# Designing an antibody against a heavy-metal-associated domain

Our target is a heavy-metal-associated domain-containing protein from Thermoplasmata. The site we are looking at spans its helices, the neighbouring strands and the loops between them.

Here is the target: MVNTVLKIEGMMCEGCVSSVKSALEAVEGVSSAEVNLKKGTATVSHDNVPQEKLIGAVVDAGFRASVKKGLFS

And here is the starting antibody Fv: VH: EVQLVESGAEVVKPGASVKMSCKASGYTSTNAVIHWIKQTPGQGLEWIGAIFTSNGFTSYTQKFKVKATLTSDKSSSTAYMQLSSLTSEDSAVYFCARAVYLESGIKRYWGQGTSVTVSS VL: DIVMTQSPASLTVSLGQRATISCRASKSIRFGDYDLVHWYQQRPGQPPKLLIYLGSRLASGVPARFNGSGSGTDFTLNIHPVEEEDAATYYCQHQYNVPFTFGSGTKLEIK

Predicted starting complex, target first:
Amino acid sequence: MVNTVLKIEGMMCEGCVSSVKSALEAVEGVSSAEVNLKKGTATVSHDNVPQEKLIGAVVDAGFRASVKKGLFS
Amino acid sequence: EVQLVESGAEVVKPGASVKMSCKASGYTSTNAVIHWIKQTPGQGLEWIGAIFTSNGFTSYTQKFKVKATLTSDKSSSTAYMQLSSLTSEDSAVYFCARAVYLESGIKRYWGQGTSVTVSS
Amino acid sequence: DIVMTQSPASLTVSLGQRATISCRASKSIRFGDYDLVHWYQQRPGQPPKLLIYLGSRLASGVPARFNGSGSGTDFTLNIHPVEEEDAATYYCQHQYNVPFTFGSGTKLEIK
């Protein structure tokens, strides 16, 4: 089980949070997604899902996502 | 297998409304983003909007905000689009689509299209 | 709205050769390491089929002869070698922000 932190742009409200959470949790191999509106982040617990699938799910939902820089600092 | 089945062709008069459906079947999550796309011979593809079936949240291209209304019914796995105040410019094929994120990659499923013809 | 300008409108390519289709966004659609552009194939009488997502990633079941690349605003779909089944219309689409606009399409014919 691996955690990936995504930076997400375009979330404006709790409805957006619910949408991002639902989109990420619909990806095969994702166990959970915890979305933080204030920080503009999502912490995704998954079974080695490639990052582009996670990013693709958020993008398909109408938001922008990237792996948060500093994960390796 | 995921399958999206759209409702049948519509021939209608100017000023009328139509409501079309997009029913998901097969193994699918109830949490989906359903996109709606218009195709006309001269204009190609236009994104109309999308609906999240989990919470009913919608987004639209500005020109379609008054024209189109997106709804969904989770109990029947069906999304709907209503088009109002129809004109000849609304004559088109309308697709619904959703993505599925599989271990093998990303796949996007499309309905077969609903043809709408507005004639006087 | 971000405008996607696609060229050429049509092209004819010999079997086994390379087809190159271009798409330009009116502003950068890159976010992080990915261009938020997708490519679709549409055969006559069929719905579109996703080929490439996030600029360069192959969709499930798409053969490696399809290749996407880009530079934030200028994107290319390459098909090499071109096969008979590739005769179709190809569209780019951005998903940077709403609305998710499409290019005008490129019709590919095989001779």

Numbering runs sequentially along each chain. I label antibody residues VH or VL, and unlabelled residues belong to the target. Every structure is computed, and every effect comes from comparing predicted interfaces, with nothing measured.

At the outset, VH His35, VH Tyr101 and VH Arg108 converge on Asp60, while CDR-H2 meets Ser18, Ser19 and Ser22. VL covers Glu52, Ile55, Val59 and Arg64. Each variant builds on the best design so far, and only improvements carry forward.

## Variant 1

We begin with VH Phe52Tyr, VL Tyr34Arg and VL Leu36Asp, and the prediction for binding is a large loss. VH Tyr52 adds a hydrogen bond to the Ala61 backbone. However, VL position 34 loses Gln51 and Glu52, and VL position 36 loses Arg64. Placing charges against nonpolar Ile55 and Val59 may be costly, though we cannot separate the three mutations.

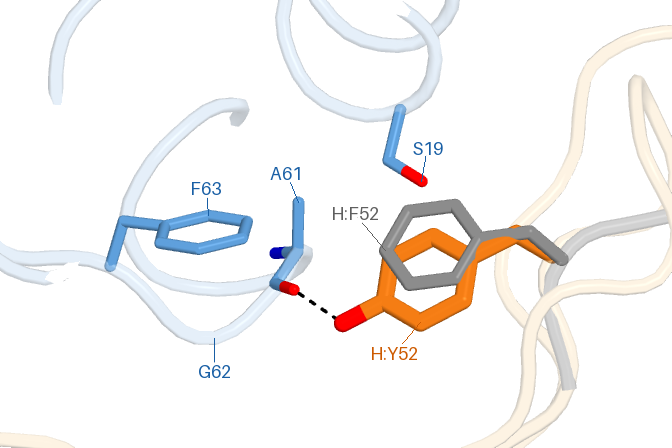
Here is VH Phe52Tyr, old side chain gray and new orange, with the target's Ser19, Ala61, Gly62 and Phe63 in blue. Dashes in these pictures mark polar contacts in a single prediction; the text follows the consensus of the predictions, so the two can differ.

## Variant 2

For VH Asn31Thr, VH Phe52Leu and VL Tyr34Trp, computed binding is essentially unaltered. VH Thr31 settles against Ser22 and Ala26, VH Leu52 lets go of Ala61, and VL Trp34 replaces a hydrogen bond to Gln51 with packing. Perhaps these exchanges cancel.

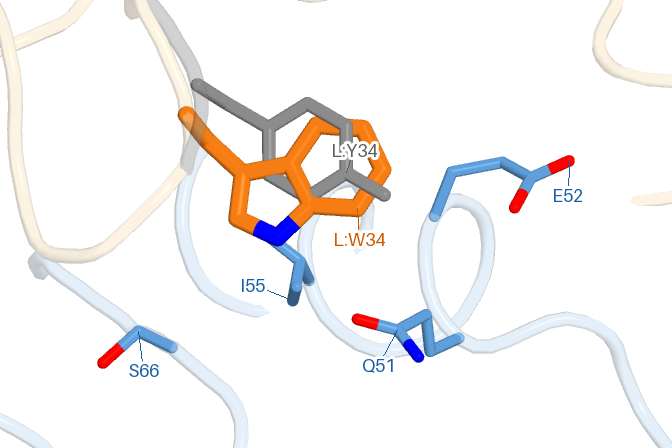
We see VL Tyr34Trp beside Gln51, Glu52 and Ile55.

## Variant 3

The model says VH Ala99Lys, in CDR-H3, weakens the interface. Alanine only grazes Asp60, whereas lysine forms a salt bridge with it, which sounds attractive. But Asp60 already pairs with VH Arg108, so squeezing in another positive charge may cost more than it returns.

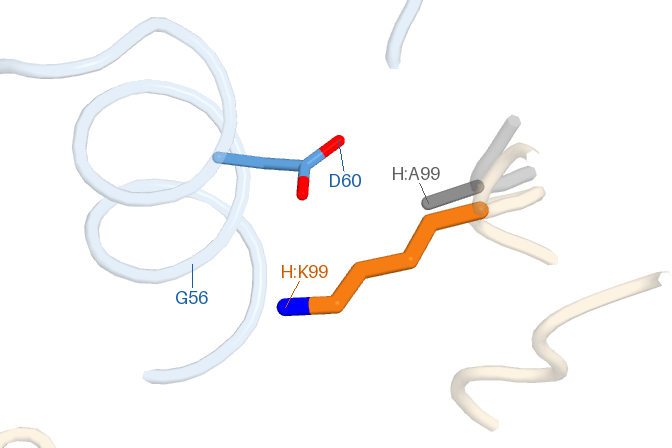
This is VH Ala99Lys with Gly56 and Asp60.

## Variant 4

With VH Asn31Gln, the antibody is expected to grip about as tightly as the best design so far. This CDR-H1 position skims Ser22 and Ala26, and the longer amide merely brushes Glu25 too. Hydrogen bonds from VH Asn55 to Gly15 and VH Tyr101 to Asp60 disappear, as in every variant up to now, suggesting that neither is decisive.

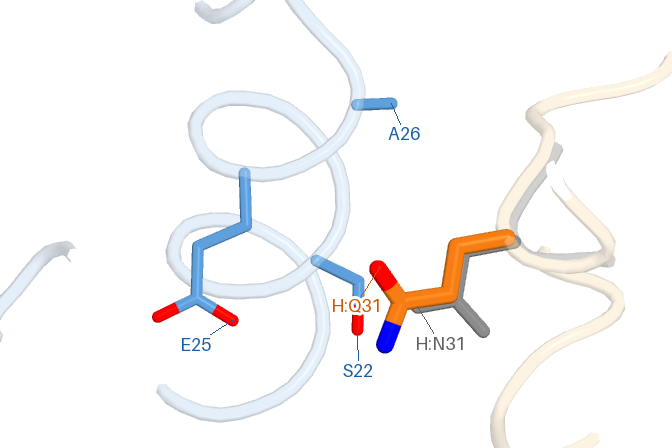
Here VH Asn31Gln appears with Ser22, Glu25 and Ala26.

## Variant 5

Take VH Tyr101His, VL Tyr53Arg and VL Phe100His together, and the binding prediction is a loss. VH His101 still rests on Val27 and Ala57 but lacks the backbone hydrogen bond to Glu28. The two VL positions largely give up their packing on Glu52 and Gly62, respectively. More polar replacements may fit these surfaces poorly, but no single mutation can take the blame.

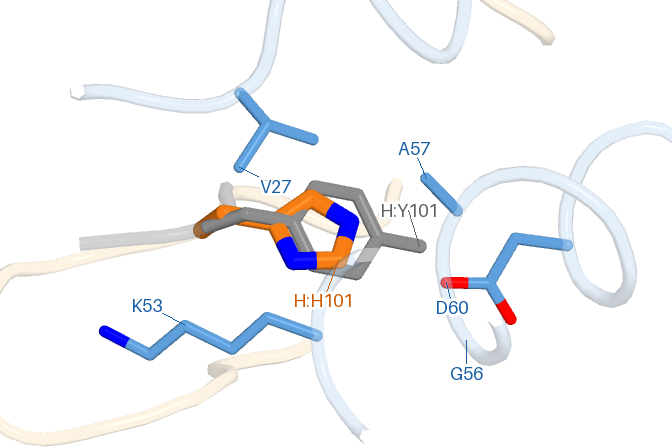
We see VH Tyr101His among Val27, Lys53, Ala57 and Asp60.

## Variant 6

For VL Phe31Leu, in CDR-L1, computed binding is weaker. Phenylalanine lies across Glu9, Arg64, Ala65 and Ser66, while leucine no longer reaches Glu9. VL Leu36 also slips off Arg64. A broad, flat ring probably covers these strands better.

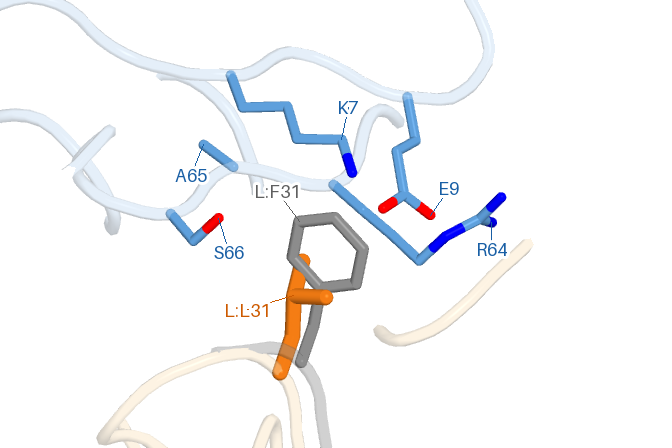
This is VL Phe31Leu with Glu9, Arg64, Ala65 and Ser66.

## Variant 7

According to the model, VL Val98Tyr strengthens the interface. Valine at this CDR-L3 position has no lasting contact with the target. Tyrosine lies against Ala61 and Gly62 and hydrogen bonds to the backbone of Asp60 and Ala61. Its length and hydroxyl plausibly suit the end of a helix, where backbone carbonyls are available. We carry this mutation forward.

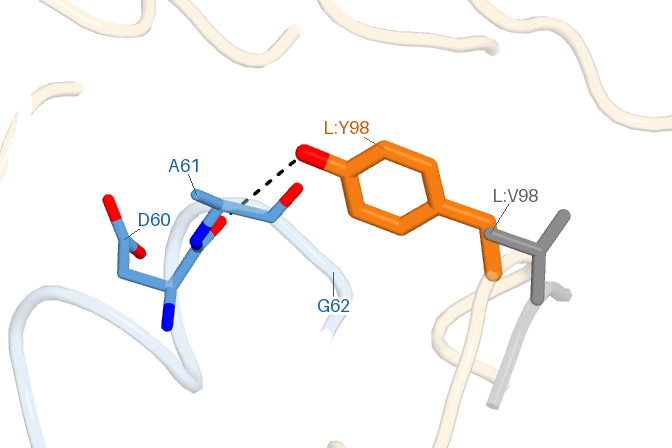
Here is VL Val98Tyr beside Asp60, Ala61 and Gly62.

## Variant 8

Once VH Val33Ala, VL Tyr34Arg and VL Leu36Tyr are made, the predicted grip is far looser. VL Arg34 gains a salt bridge to Glu52 but loses the Gln51 hydrogen bond, and VL Tyr36 bonds to the Ala65 backbone. VH Ala33 hardly reaches the target, and nearby VH His35 loses its hold on the Asp60 side chain. Both variants containing VL Arg34 fare very poorly, which makes it a suspect, although neither isolates it.

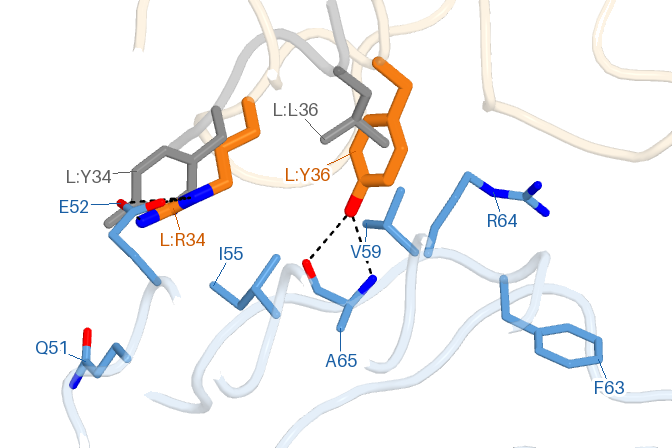
We see VL Leu36Tyr and VL Tyr34Arg with Gln51, Glu52, Ile55, Val59, Arg64 and Ala65.

## Variant 9

The binding prediction for VL Asn97Asp is a loss. Both side chains make only glancing contact, and aspartate forms no salt bridge with Arg64. Next door in CDR-L3, VL Tyr98 loses its bond to the Asp60 backbone, so the effect may be indirect.

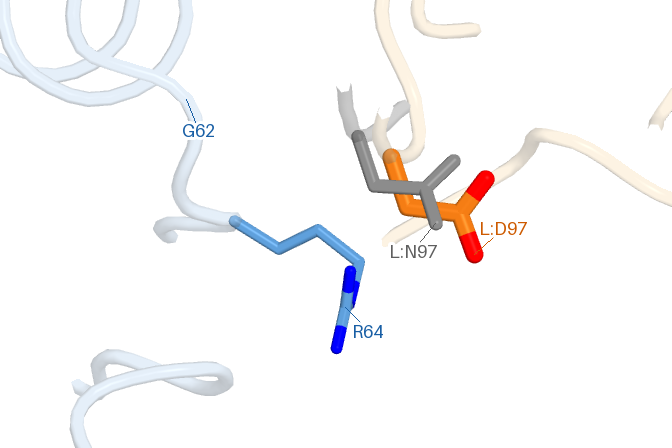
This is VL Asn97Asp near Gly62 and Arg64.

## Variant 10

For VH Ser54Leu, VH Ile106Leu and VL Leu54Ala, the calculation gives weaker binding. VH Leu54 touches Ser22 but has no hydroxyl to bond with it. VH Leu106 falls away from Lys53, and VL Ala54 no longer reaches Glu52 or Ile55. Each mutation removes an interaction, so any could contribute.

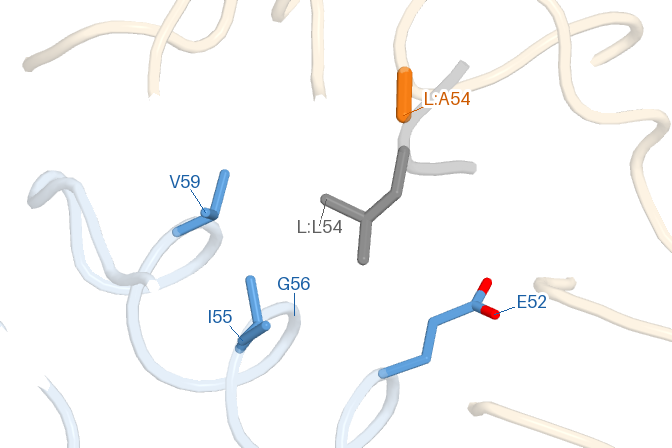
Here VL Leu54Ala appears with Glu52, Ile55, Gly56 and Val59.

## Variant 11

The model says VL Phe100Gln leaves the interface about as strong as before. The CDR-L3 ring's packing on Asp60 and Gly62 gives way to a hydrogen bond with the Val59 backbone. That looks like an even trade, and phenylalanine stays.

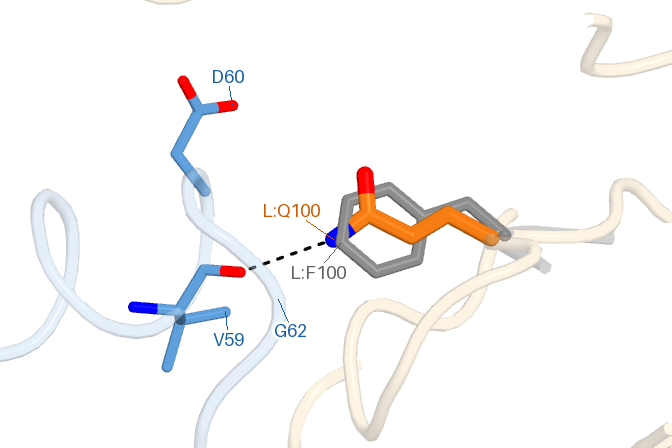
We see VL Phe100Gln beside Val59, Asp60 and Gly62.

## Variant 12

With VH His35Asn, in CDR-H1, the antibody is expected to hold on more loosely. Histidine presses against Asp60 and hydrogen bonds to both its backbone and side chain, while the shorter asparagine does none of this. VH Tyr101 regains its bond to Asp60, apparently without making up the difference.

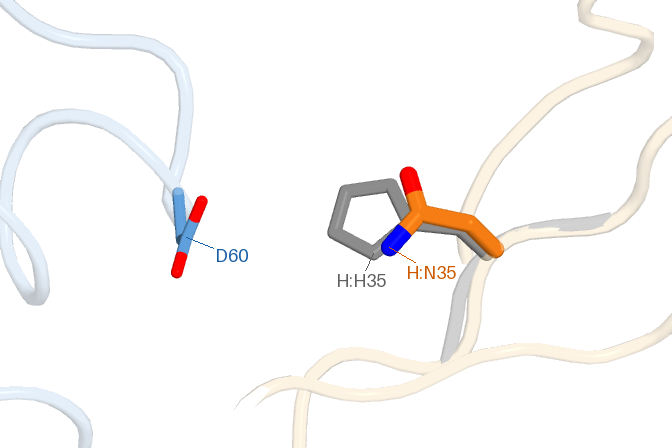
This is VH His35Asn with Asp60.

## Variant 13

For VH Tyr101Phe, the predicted change in binding is a gain. This CDR-H3 residue keeps its packing on Val27, Gly56 and Ala57 and its backbone bond to Glu28, but drops a Lys53 contact and a hydrogen bond to Gly56. Contacts alone do not explain the gain; perhaps burying the hydroxyl costs more than its bond repays. This mutation joins VL Val98Tyr in the best design so far.

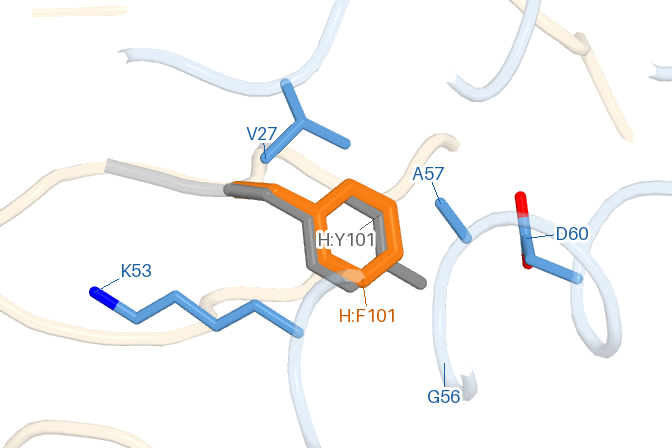
Here is VH Tyr101Phe among Val27, Lys53, Gly56 and Ala57.

## Variant 14

With VH Phe57Lys, computed binding is about the same. In CDR-H2, a faint touch on Ser19 becomes packing against Gly15, with no salt bridge. The position seems peripheral, and we leave this mutation behind.

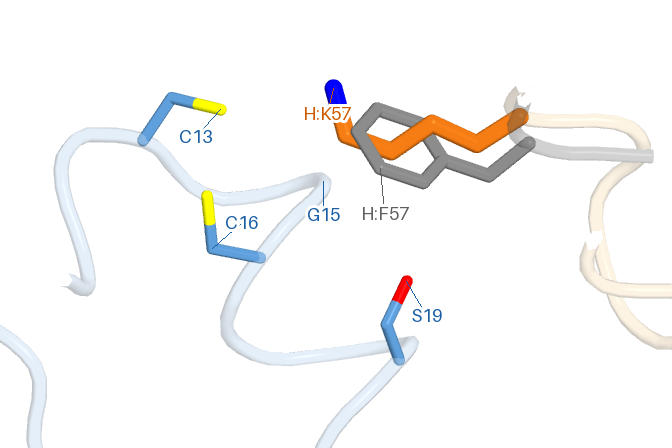
We see VH Phe57Lys near Cys13, Gly15, Cys16 and Ser19.

## Variant 15

In the model, combining VH Tyr27Asn, VH Gly105His and VL Leu36Gln weakens the interface. VH position 27 remains off the target, and VH position 105 still only grazes Lys53. VL Gln36 keeps Val59 but loses Arg64. That is the visible cost, though either VH mutation might also disturb its loop.

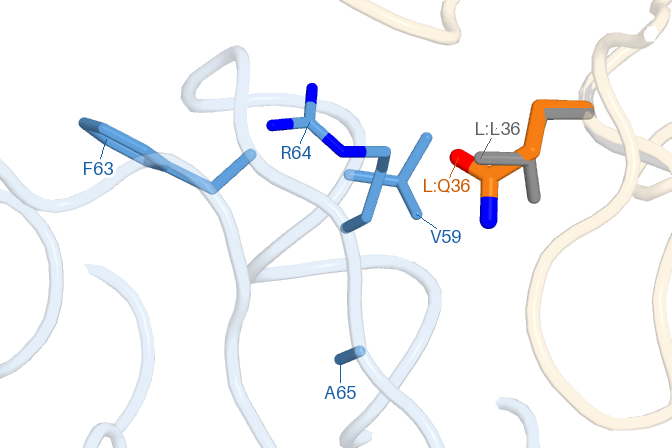
This is VL Leu36Gln with Val59, Phe63, Arg64 and Ala65.

## Variant 16

Once VH Phe52Val, VH Ile106Val and VL Gln95Asn are made, the antibody is predicted to grip more tightly than the best design so far. All three side chains shrink. VH Val52 keeps Ser19 while releasing Ala61, VH Val106 retains Lys53, and VL Asn95 sits more firmly against Val59. Elsewhere, VH Phe101 picks up Lys53 and VH Leu102 picks up Glu28. Less bulk may let the loops settle better, but the credit belongs to the set, and we keep all three.

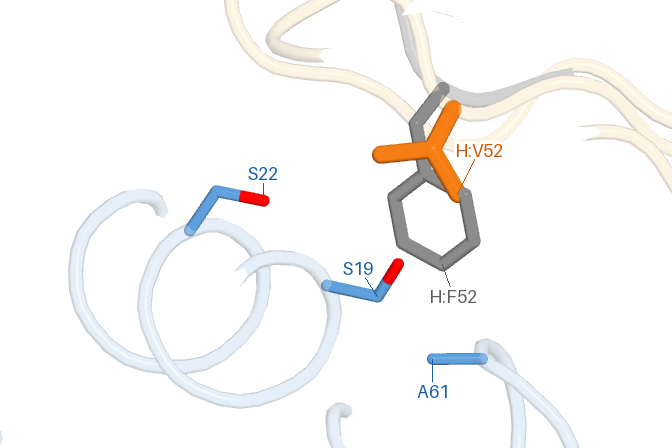
Here VH Phe52Val appears with Ser19, Ser22 and Ala61.

## What this target wants

Variant 16 is our best overall, with far better predicted binding than the start. It carries VH Phe52Val, VH Tyr101Phe, VH Ile106Val, VL Gln95Asn and VL Val98Tyr.

Here is its sequence: VH: EVQLVESGAEVVKPGASVKMSCKASGYTSTNAVIHWIKQTPGQGLEWIGAIVTSNGFTSYTQKFKVKATLTSDKSSSTAYMQLSSLTSEDSAVYFCARAVFLESGVKRYWGQGTSVTVSS VL: DIVMTQSPASLTVSLGQRATISCRASKSIRFGDYDLVHWYQQRPGQPPKLLIYLGSRLASGVPARFNGSGSGTDFTLNIHPVEEEDAATYYCQHNYNYPFTFGSGTKLEIK

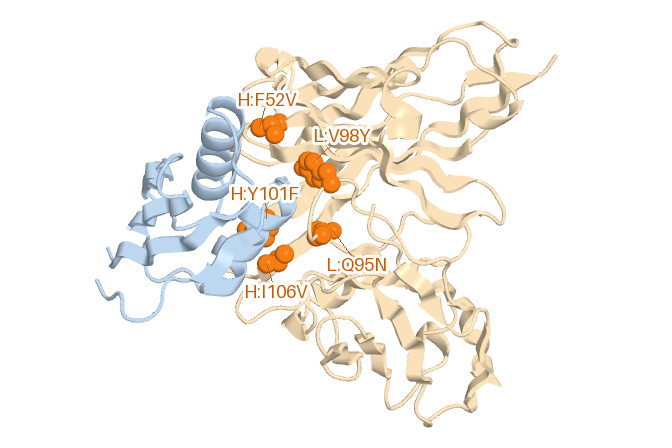
The whole final complex shows the target in pale blue, the antibody in pale orange and the mutated side chains as orange spheres.

So what do the predictions favor? At Asp60, they favor histidine at VH 35, alongside the salt bridge from VH Arg108, which no variant tests. They reward tyrosine at VL 98 reaching the helix-end backbone, phenylalanine at VH 101 over Val27 and Ala57, and a broad ring at VL 31 across the strands.

More tentatively, because the evidence comes from combined mutations, they favor an aromatic at VL 34 and leucines at VL 36 and VL 54, covering Ile55 and Val59. The same caution applies to serine at VH 54 facing Ser22, and to compact residues at VH 52, VH 106 and VL 95.

They discourage another positive charge crowding Asp60, an acid at VL 97, and probably charged or polar replacements at VL 34 and VL 36. In these models, a new salt bridge or hydrogen bond is no guarantee of progress, so always ask what the surrounding interface gives up to make it.